The target is a bacterial nucleotidyltransferase, possibly a single domain of it. Its site spans several helices, which present both charged and hydrophobic side chains, and an adjoining loop.

Target sequence: MKLDTSSLSNAINSLEKAINYSKEHFASHPNDGIGLEVIRAGVIQNFEFTYEICWKMIKRWLDNNYSESYTIGFSRRQIFRAGAENLLIKDFELWLTFHELRNKTSHTYDPEIAEEIYNQAENFLREAELLLSSLEARND

Starting binder, a 93-residue helical minibinder: MSRQERVGEYLRTYGDDPEARAILEELARLYDRVEEIEAVLEKLEAGGLESPEDKALYMYLMKRADAVNERILRLFRRFRRLKRRIEAERAAA

Here is the predicted structure of the unmutated complex.
């Protein structure tokens, strides 16, 4: 049973770079309001993309580990619950928070939602890194 | 057993009922659609998903796959209810 995790690893690296760039920019340019909006949009796009890959990798791991169509019909909540039950993720409630934030971005680009995602971006990065480690550890 | 093989078995067993046949034939088409989408997703993942164009296509296809899977779920639930009715009618005959 082998799962190709390279796309998740790449997404995590891109998100980390976006977060680090954001921190460095605002430390050097604290009054750049336009830069704030643009840089936050980049972090949010990386969050959205990395979130979708995380979900997909959990789903594929479950289908590979149990049966080809195991997760057919599972909601996103059910995918994360099964991921937690299989020790792919440890903090189920935090992943539900990420899911809710992702849903909110699907329908609107609200500055308040954007700020919330931005404030959660480091928590999400750490959780995505833990997921990658868990997947790699079980990829035998 | 693949989903397509399972639909084939259901068609042999319940396909003389016109409503069941229609549902099962549509399920087969949707399973093919999901398989086509999944093949492209796997190819994009193997490429690393680094370019903005590949990321955009990936996100679009993920959304399309979700929509198709929701249709599959609704149709399969409808088929299960119909299957129970057909089985009850056959047992009473």
């Amino acid at each position: 049973m082998k799962l190709d995790t390279s796309s998740l690893s790449n997404a995590i690296n891109s998100l980390e770079k976006a977060i680090n760039y954001s921190k460095e920019h605002f430390a050097s340019h604290p009054n750049d309001g336009i830069g704030l909006e643009v840089i936050r949009a980049g972090v949010i796009q990386n969050f959205e993309f990395t979130y979708e890959i995380c979900w997909k990798m959990i789903k594929r791991w479950l289908d590979n580990n149990y049966s080809e169509s195991y997760t057919i019909g599972f909601s996103r909540r059910q995918i994360f619950r099964a991921g937690a039950e299989n020790l792919l993720i440890k903090d189920f409630e935090l992943w539900l928070t990420f899911h809710e934030l992702r849903n909110k971005t699907s329908h609107t680009y609200d500055p308040e939602i954007a700020e919330e995602i931005y404030n959660q971006a480091e928590n999400f990065l750490r959780e995505a890194e833990l997921l990658l480690s868990s997947l790699e550890a079980r990829n035998d | 057993m693949s989903r397509q093989e399972r639909v084939g078995e259901y068609l042999r067993t319940y396909g003389d009922d016109p409503e069941a046949r229609a549902i099962l034939e549509e399920l087969a088409r949707l399973y093919d659609r999901v398989e086509e989408i999944e093949a492209v997703l796997e190819k994009l993942e193997a490429g690393g998903l680094e370019s903005p164009e590949d990321k955009a296509l990936y996100m679009y296809l993920m959304k399309r796959a979700d929509a198709v899977n929701e249709r599959i779920l609704r149709l399969f639930r409808r088929f299960r209810r119909l299957k129970r009715r057909i089985e009850a009618e056959r047992a009473a005959a």

All structures and outcomes here are computed, and no affinity has been measured. Each candidate carries mutations in the binder and is compared with the reference, the best design up to that point.

Arg33Lys in helix 2 and Lys55Arg in helix 3 together come out ahead in the prediction. Position 33 has no lasting target contact either way. Lys55 lies against target Phe49, and arginine keeps that contact while adding a hydrogen bond to target Ser14, although binder Tyr58 leaves Phe49. The longer reach of the guanidinium is a plausible cause, but the pair is not separated here. Both mutations enter the reference.

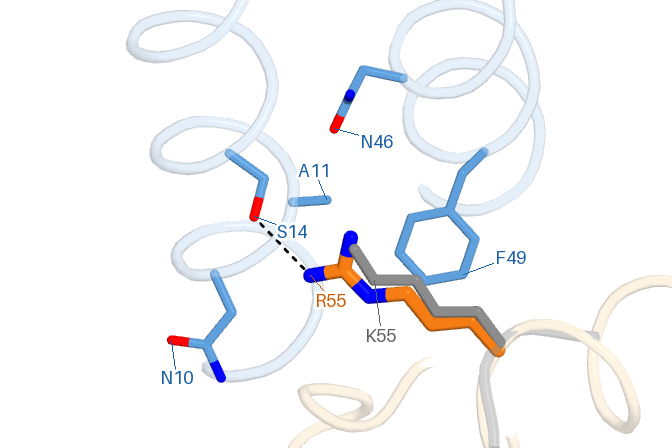
Lys55Arg near target Ser14 and Phe49, with the old side chain gray, the new one orange and target residues blue. In every panel, a dashed line is a polar contact in that particular model; a bond that most other predictions lack is treated as absent in the text.

With Glu38Leu, in helix 2, predicted affinity falls. The glutamate forms salt bridges with target Lys56 and Arg60, whereas leucine only rests against Lys56. Binder Leu41 and Glu45 pick up contacts with that lysine, apparently too little to replace an acid serving both basic residues. Glu38 stays.

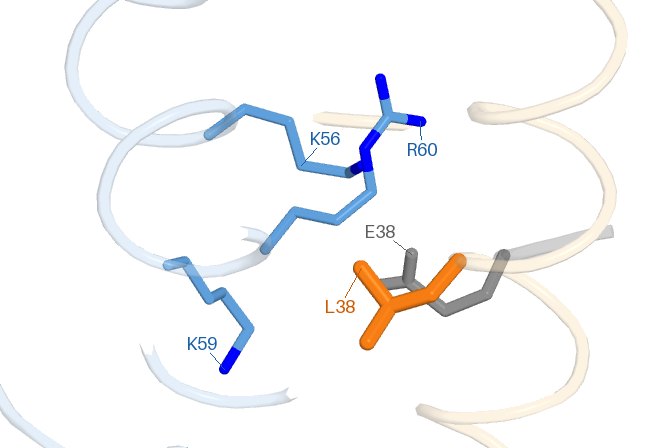
Glu38Leu beside target Lys56, Lys59 and Arg60.

Arg55Lys, Met59Asp and Ile86Leu, all in helix 3, come out far behind in the prediction, and the binder cannot be placed reliably. In the reference, Met59 lies against target Glu48, Phe49 and Glu52, so aspartate would bring a negative charge to two acids and an aromatic ring. Arg55's hydrogen bond is also at risk, while Ile86 has no regular target contact. The blame cannot be divided, and all three are dropped.

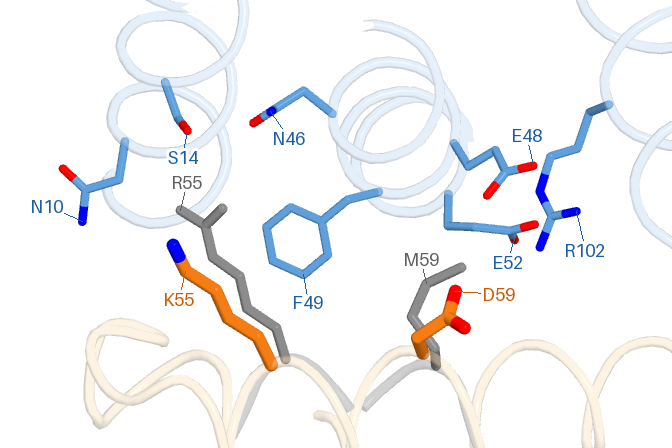
Met59Asp and Arg55Lys with target Ser14, Glu48, Phe49 and Glu52.

The candidate combining Glu38Arg, Glu50Lys and Arg55Lys is expected to be a much weaker binder and is discarded. No dependable complex emerges. Arginine at 38 would face target Lys56 and Arg60 with like charge, a likely problem, but the candidate also alters loop residue Glu50, which touches target Asn10, and removes the arginine that reaches target Ser14.

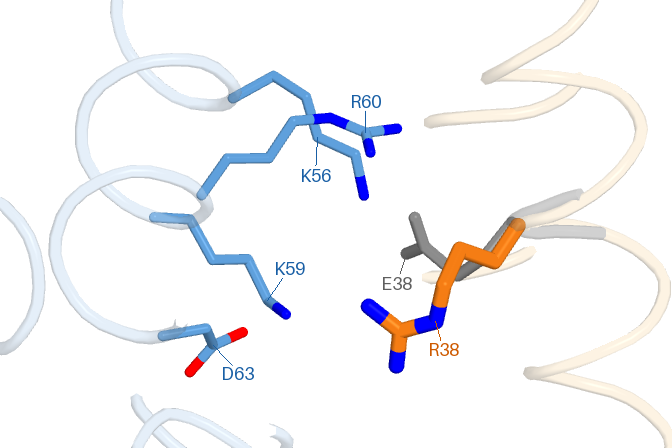
Glu38Arg laid onto the earlier design's pose, near target Lys56, Lys59 and Arg60.

Met62Arg, in helix 3, lowers predicted affinity sharply and leaves the binding mode uncertain. The methionine fits against target Glu52, Trp55 and Lys56. Arginine could in principle pair with Glu52, but the result suggests that this spot prefers a flexible, uncharged side chain to a bulky cation next to Lys56. Met62 is retained.

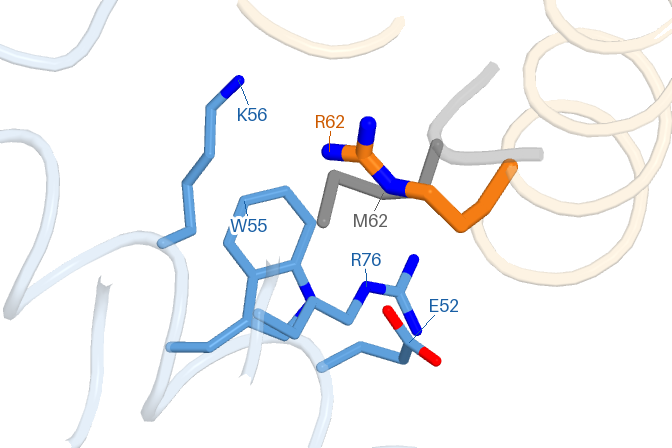
Met62Arg among target Glu52, Trp55, Lys56 and Arg76.

Tyr58Glu, one turn earlier in the same helix, also lands far behind in the prediction, with no trustworthy placement. The tyrosine covers target Ile53. Swapping its ring for a carboxylate probably costs hydrophobic contact and puts a charge against a nonpolar surface, so the reference keeps tyrosine.

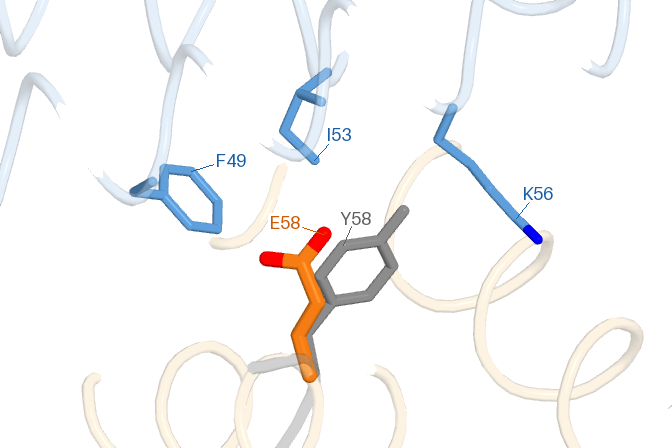
Tyr58Glu laid onto the earlier design's pose, by target Phe49, Ile53 and Lys56.

For Glu38Val, Leu49Lys and Asp66Glu together, predicted affinity drops steeply and the complex is unresolved. Valine cannot make Glu38's salt bridges. Lysine puts a charge where loop residue Leu49 sits against target Ser7 and Phe49. In helix 3, glutamate lengthens the acid that pairs with target Arg76. The set is rejected without a verdict on any one member.

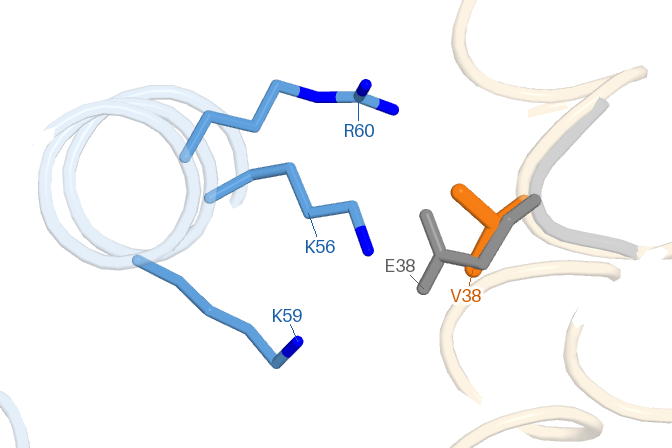
Glu38Val laid onto the earlier design's pose, facing target Lys56, Lys59 and Arg60.

Glu38Ala alone is expected to be a far weaker binder, again without a credible arrangement on the target, and is set aside. Alanine lacks the charge to pair with target Lys56 and Arg60, and also the bulk that lets leucine touch Lys56. That may be why it fares worse than leucine, and it suggests that both charge and reach matter here.

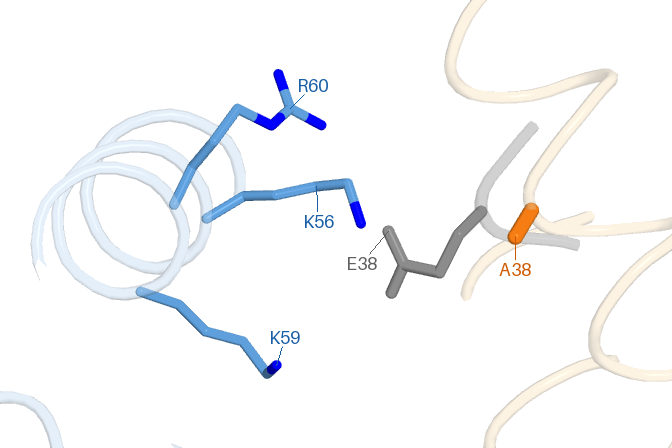
Glu38Ala with target Lys56, Lys59 and Arg60.

Predicted affinity rises with Glu42Lys, in helix 2. The glutamate lies along target Arg60 and forms a salt bridge with it. Lysine still lies along Arg60 but now brings a like charge close to it, so the contacts do not explain the gain. Binder Glu38 and Glu45 already pair with this arginine, which may make another acid dispensable. Lys42 joins the reference.

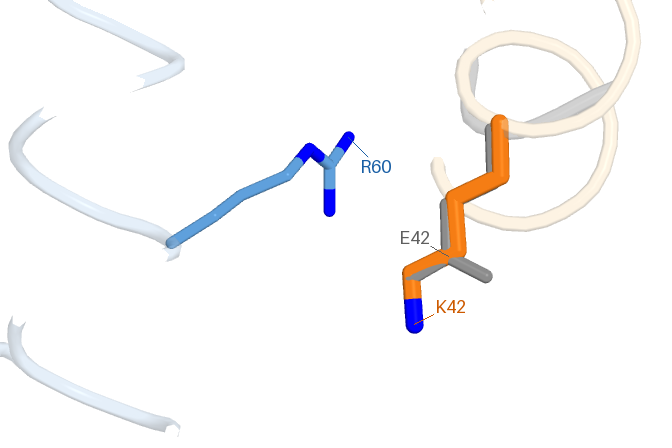
Glu42Lys next to target Arg60.

Arg55Lys, this time on its own, comes out behind in the prediction. Lysine keeps the contact with target Phe49 but loses the hydrogen bond to target Ser14, while binder Glu45 gains a contact with target Ser7. Since the charge is unchanged, arginine's reach and hydrogen bonding are the likely advantage. Arg55 stays.

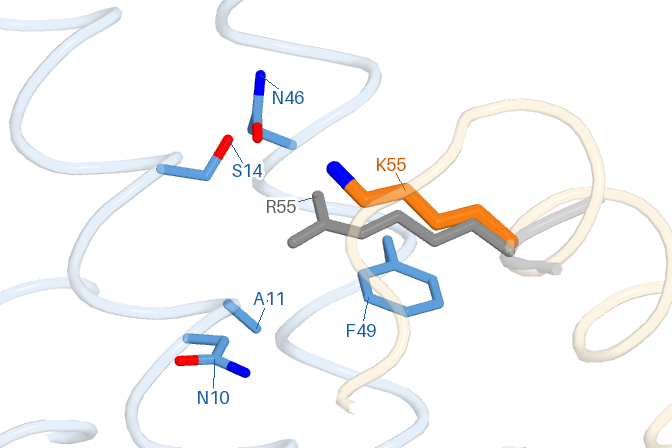
Arg55Lys near target Asn10, Ser14 and Phe49.

Pairing Leu49Gln with Tyr58Met gives what is expected to be a much weaker binder. Glutamine keeps leucine's contacts with target Ser7 and Phe49, hydrogen bonds to the Ser7 backbone and reaches target Asn10. Methionine touches Phe49 instead of target Ile53. Elsewhere, binder Glu50 loses target Asn10 and binder Met62 loses target Trp55. The new contacts seem not to repay the altered hydrophobic fit, and neither mutation is kept.

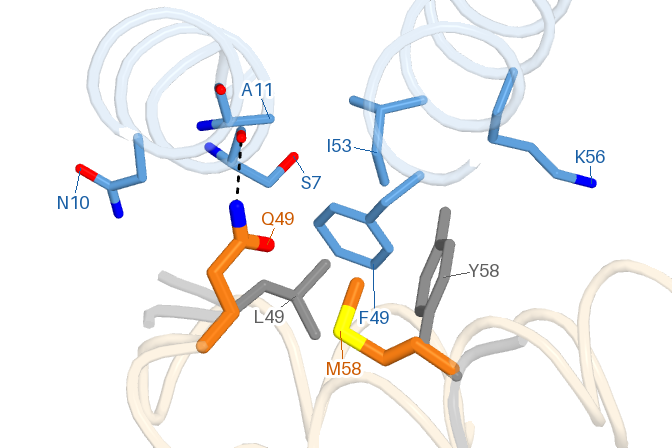
Leu49Gln and Tyr58Met with target Ser7, Asn10, Phe49 and Ile53.

Glu45Ile, in helix 2, puts the candidate far behind in the prediction, with its position on the target in doubt. Isoleucine cannot replace the salt bridge to target Arg60. Unlike the acid at 42, this one appears to be needed, and it remains.

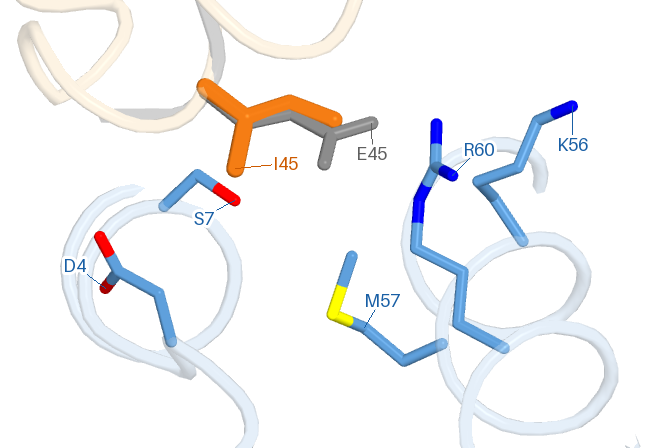
Glu45Ile laid onto the earlier design's pose, near target Ser7, Lys56, Met57 and Arg60.

Asp66Glu by itself is expected to be a stronger binder. Both acids form a salt bridge with target Arg76, so the extra methylene may simply allow better geometry. Glutamate also suits a helix better than aspartate does. The earlier loss in a candidate carrying this mutation therefore probably comes from its companions. Glu66 is carried forward.

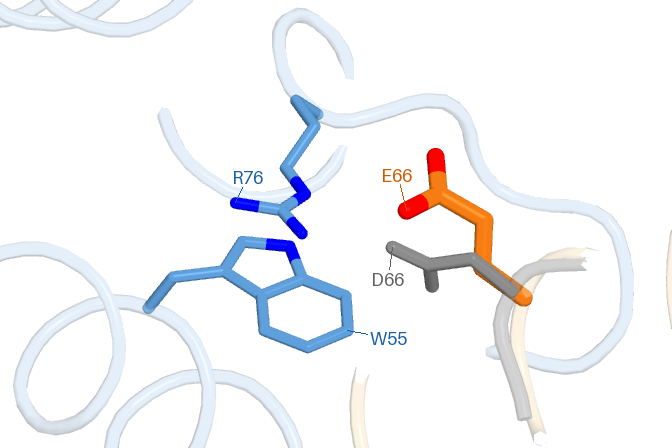
Asp66Glu beside target Trp55 and Arg76.

Lys43Arg, in helix 2, leaves predicted affinity essentially unchanged. Neither side chain engages the target consistently and the charge is conserved, so the reference keeps lysine.

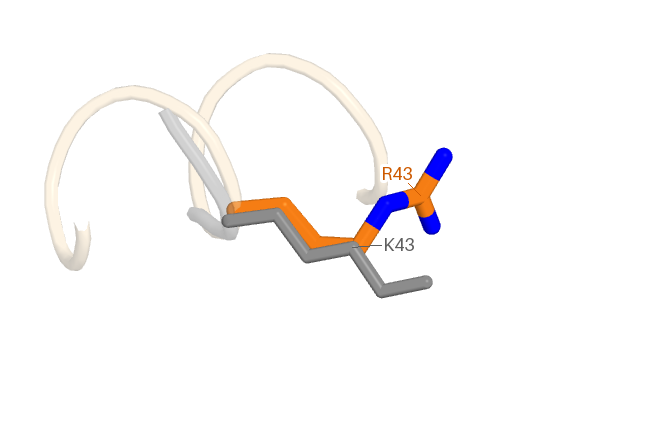
Lys43Arg, with no target residue close enough to be drawn.

Predicted affinity falls a long way with Glu45Gln, Gly48Ser and Glu50Arg, and no reliable binding mode is found. Glutamine neutralizes the acid that lies against target Met57 and pairs with target Arg60. In the binder's loop, Gly48 hydrogen bonds through its backbone to target Asn10, and Glu50 touches the same residue. Serine may restrict that backbone, and arginine reverses a charge. Any of these could contribute, and none is adopted.

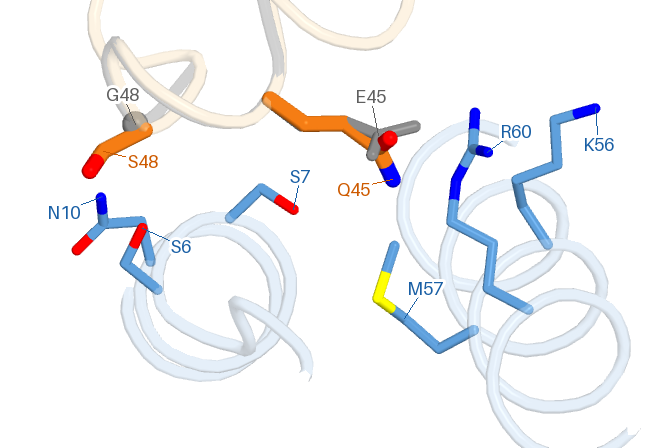
Glu45Gln and Gly48Ser laid onto the earlier design's pose, near target Asn10, Met57 and Arg60.

Gly15Ser, Arg55Lys and Tyr58Phe come out well behind in the prediction, a large loss. Loop position 15 has no stable target contact before or after. Phenylalanine keeps target Ile53 and adds target Phe49, but lysine again loses target Ser14, and binder Glu45 leaves target Met57. The drop exceeds that of Arg55Lys alone, and the contacts do not clearly show why. The reference stands.

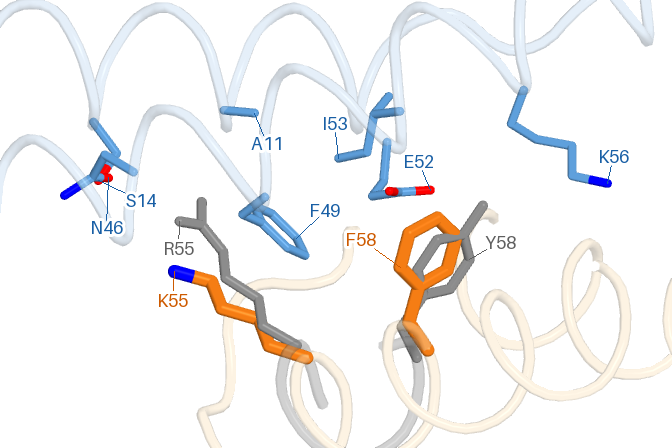
Tyr58Phe and Arg55Lys with target Ser14, Phe49 and Ile53.

Val34Ser and Ile37Val in helix 2, with Phe76His in helix 3, raise predicted affinity. None of the original residues holds a target contact. Now His76 rests on target Ile72 and Ser34 grazes it, while Val37 stays clear. Binder Tyr31 also meets that isoleucine, and binder Asn69 hydrogen bonds to the backbone of target Gly73. The smaller side chains may let the helices settle against the target's loop, though no single mutation can be credited. All three enter the reference.

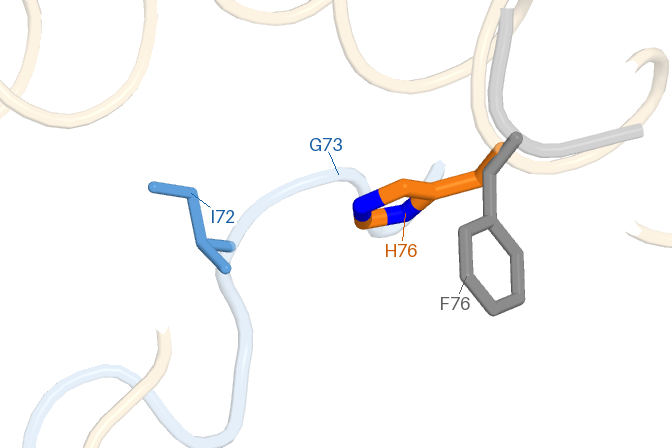
Phe76His by target Ile72 and Gly73, with the old binder laid onto the new pose.

Arg55Gln is expected to be a much weaker binder and is not kept. Glutamine still touches target Phe49 but misses target Ser14. Binder Tyr58 also slips off target Ile53, and binder Tyr31 off target Ile72. Shorter than arginine and uncharged, glutamine appears to be an even poorer substitute than lysine.

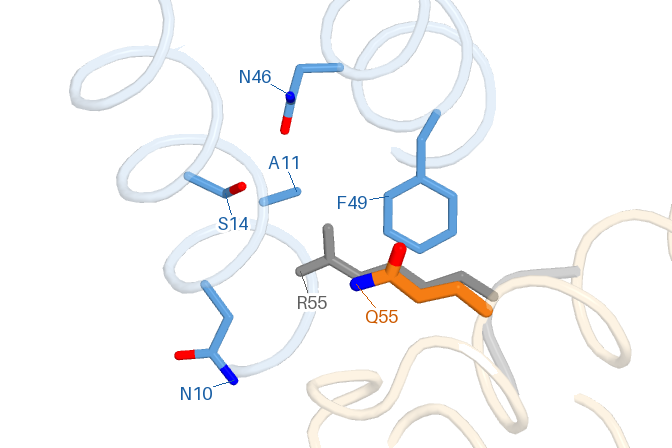
Arg55Gln near target Ser14, Asn46 and Phe49.

With Leu49His in the loop and Ile72Phe in helix 3, predicted affinity falls heavily. Histidine keeps leucine's contacts and adds a hydrogen bond to target Ser7, and phenylalanine touches target Ile72 and Gly73 just as isoleucine does. However, binder Gly48 loses its hydrogen bond to target Asn10, and binder Glu45 no longer lies against target Met57 and Arg60. Either ring could be displacing the binder, and both are dropped.

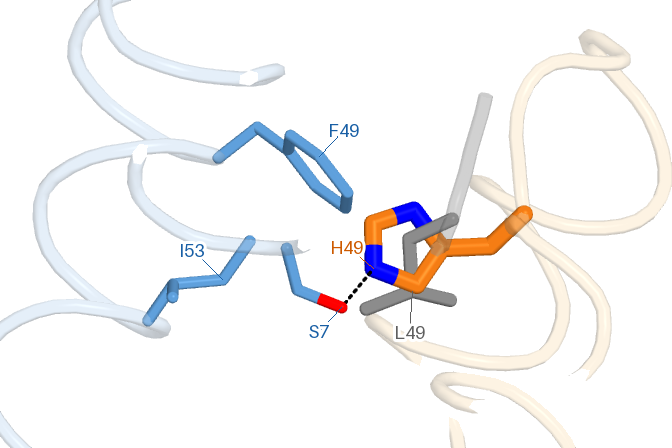
Leu49His with target Ser7, Phe49 and Ile53.

The best design overall carries Arg33Lys, Val34Ser, Ile37Val, Glu42Lys, Lys55Arg, Asp66Glu and Phe76His. It comes out far ahead of the start in the prediction, and its interface is modelled with confidence.

Final sequence: MSRQERVGEYLRTYGDDPEARAILEELARLYDKSEEVEAVLKKLEAGGLESPEDRALYMYLMKRAEAVNERILRLHRRFRRLKRRIEAERAAA

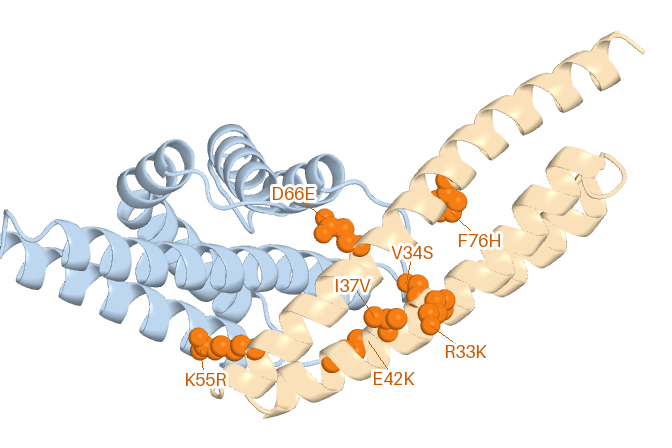
The final complex, with the target pale blue, the binder pale orange and side chains that differ from the start as orange spheres.

The predictions favor glutamates at binder positions 38 and 45, facing the basic patch of target Lys56 and Arg60, and another at 66 for target Arg76. Position 42 does better with lysine, despite the nearby like charge. At 55 they favor arginine, which spans target Phe49 and Ser14. Binder Leu49, Tyr58, Met59 and Met62 supply a largely nonpolar surface for target Phe49, Ile53 and Trp55, although 49 and 59 are varied only in combination. Binder Gly48 holds target Asn10, while Tyr31, Asn69 and His76 engage the target's loop around Ile72 and Gly73.

The predictions disfavor removing the acids at 38 or 45, shortening Arg55, and placing charge at 58 or 62. They also caution against trading Leu49 for a polar residue, since both candidates that gain a hydrogen bond there lose contacts elsewhere and fall far behind.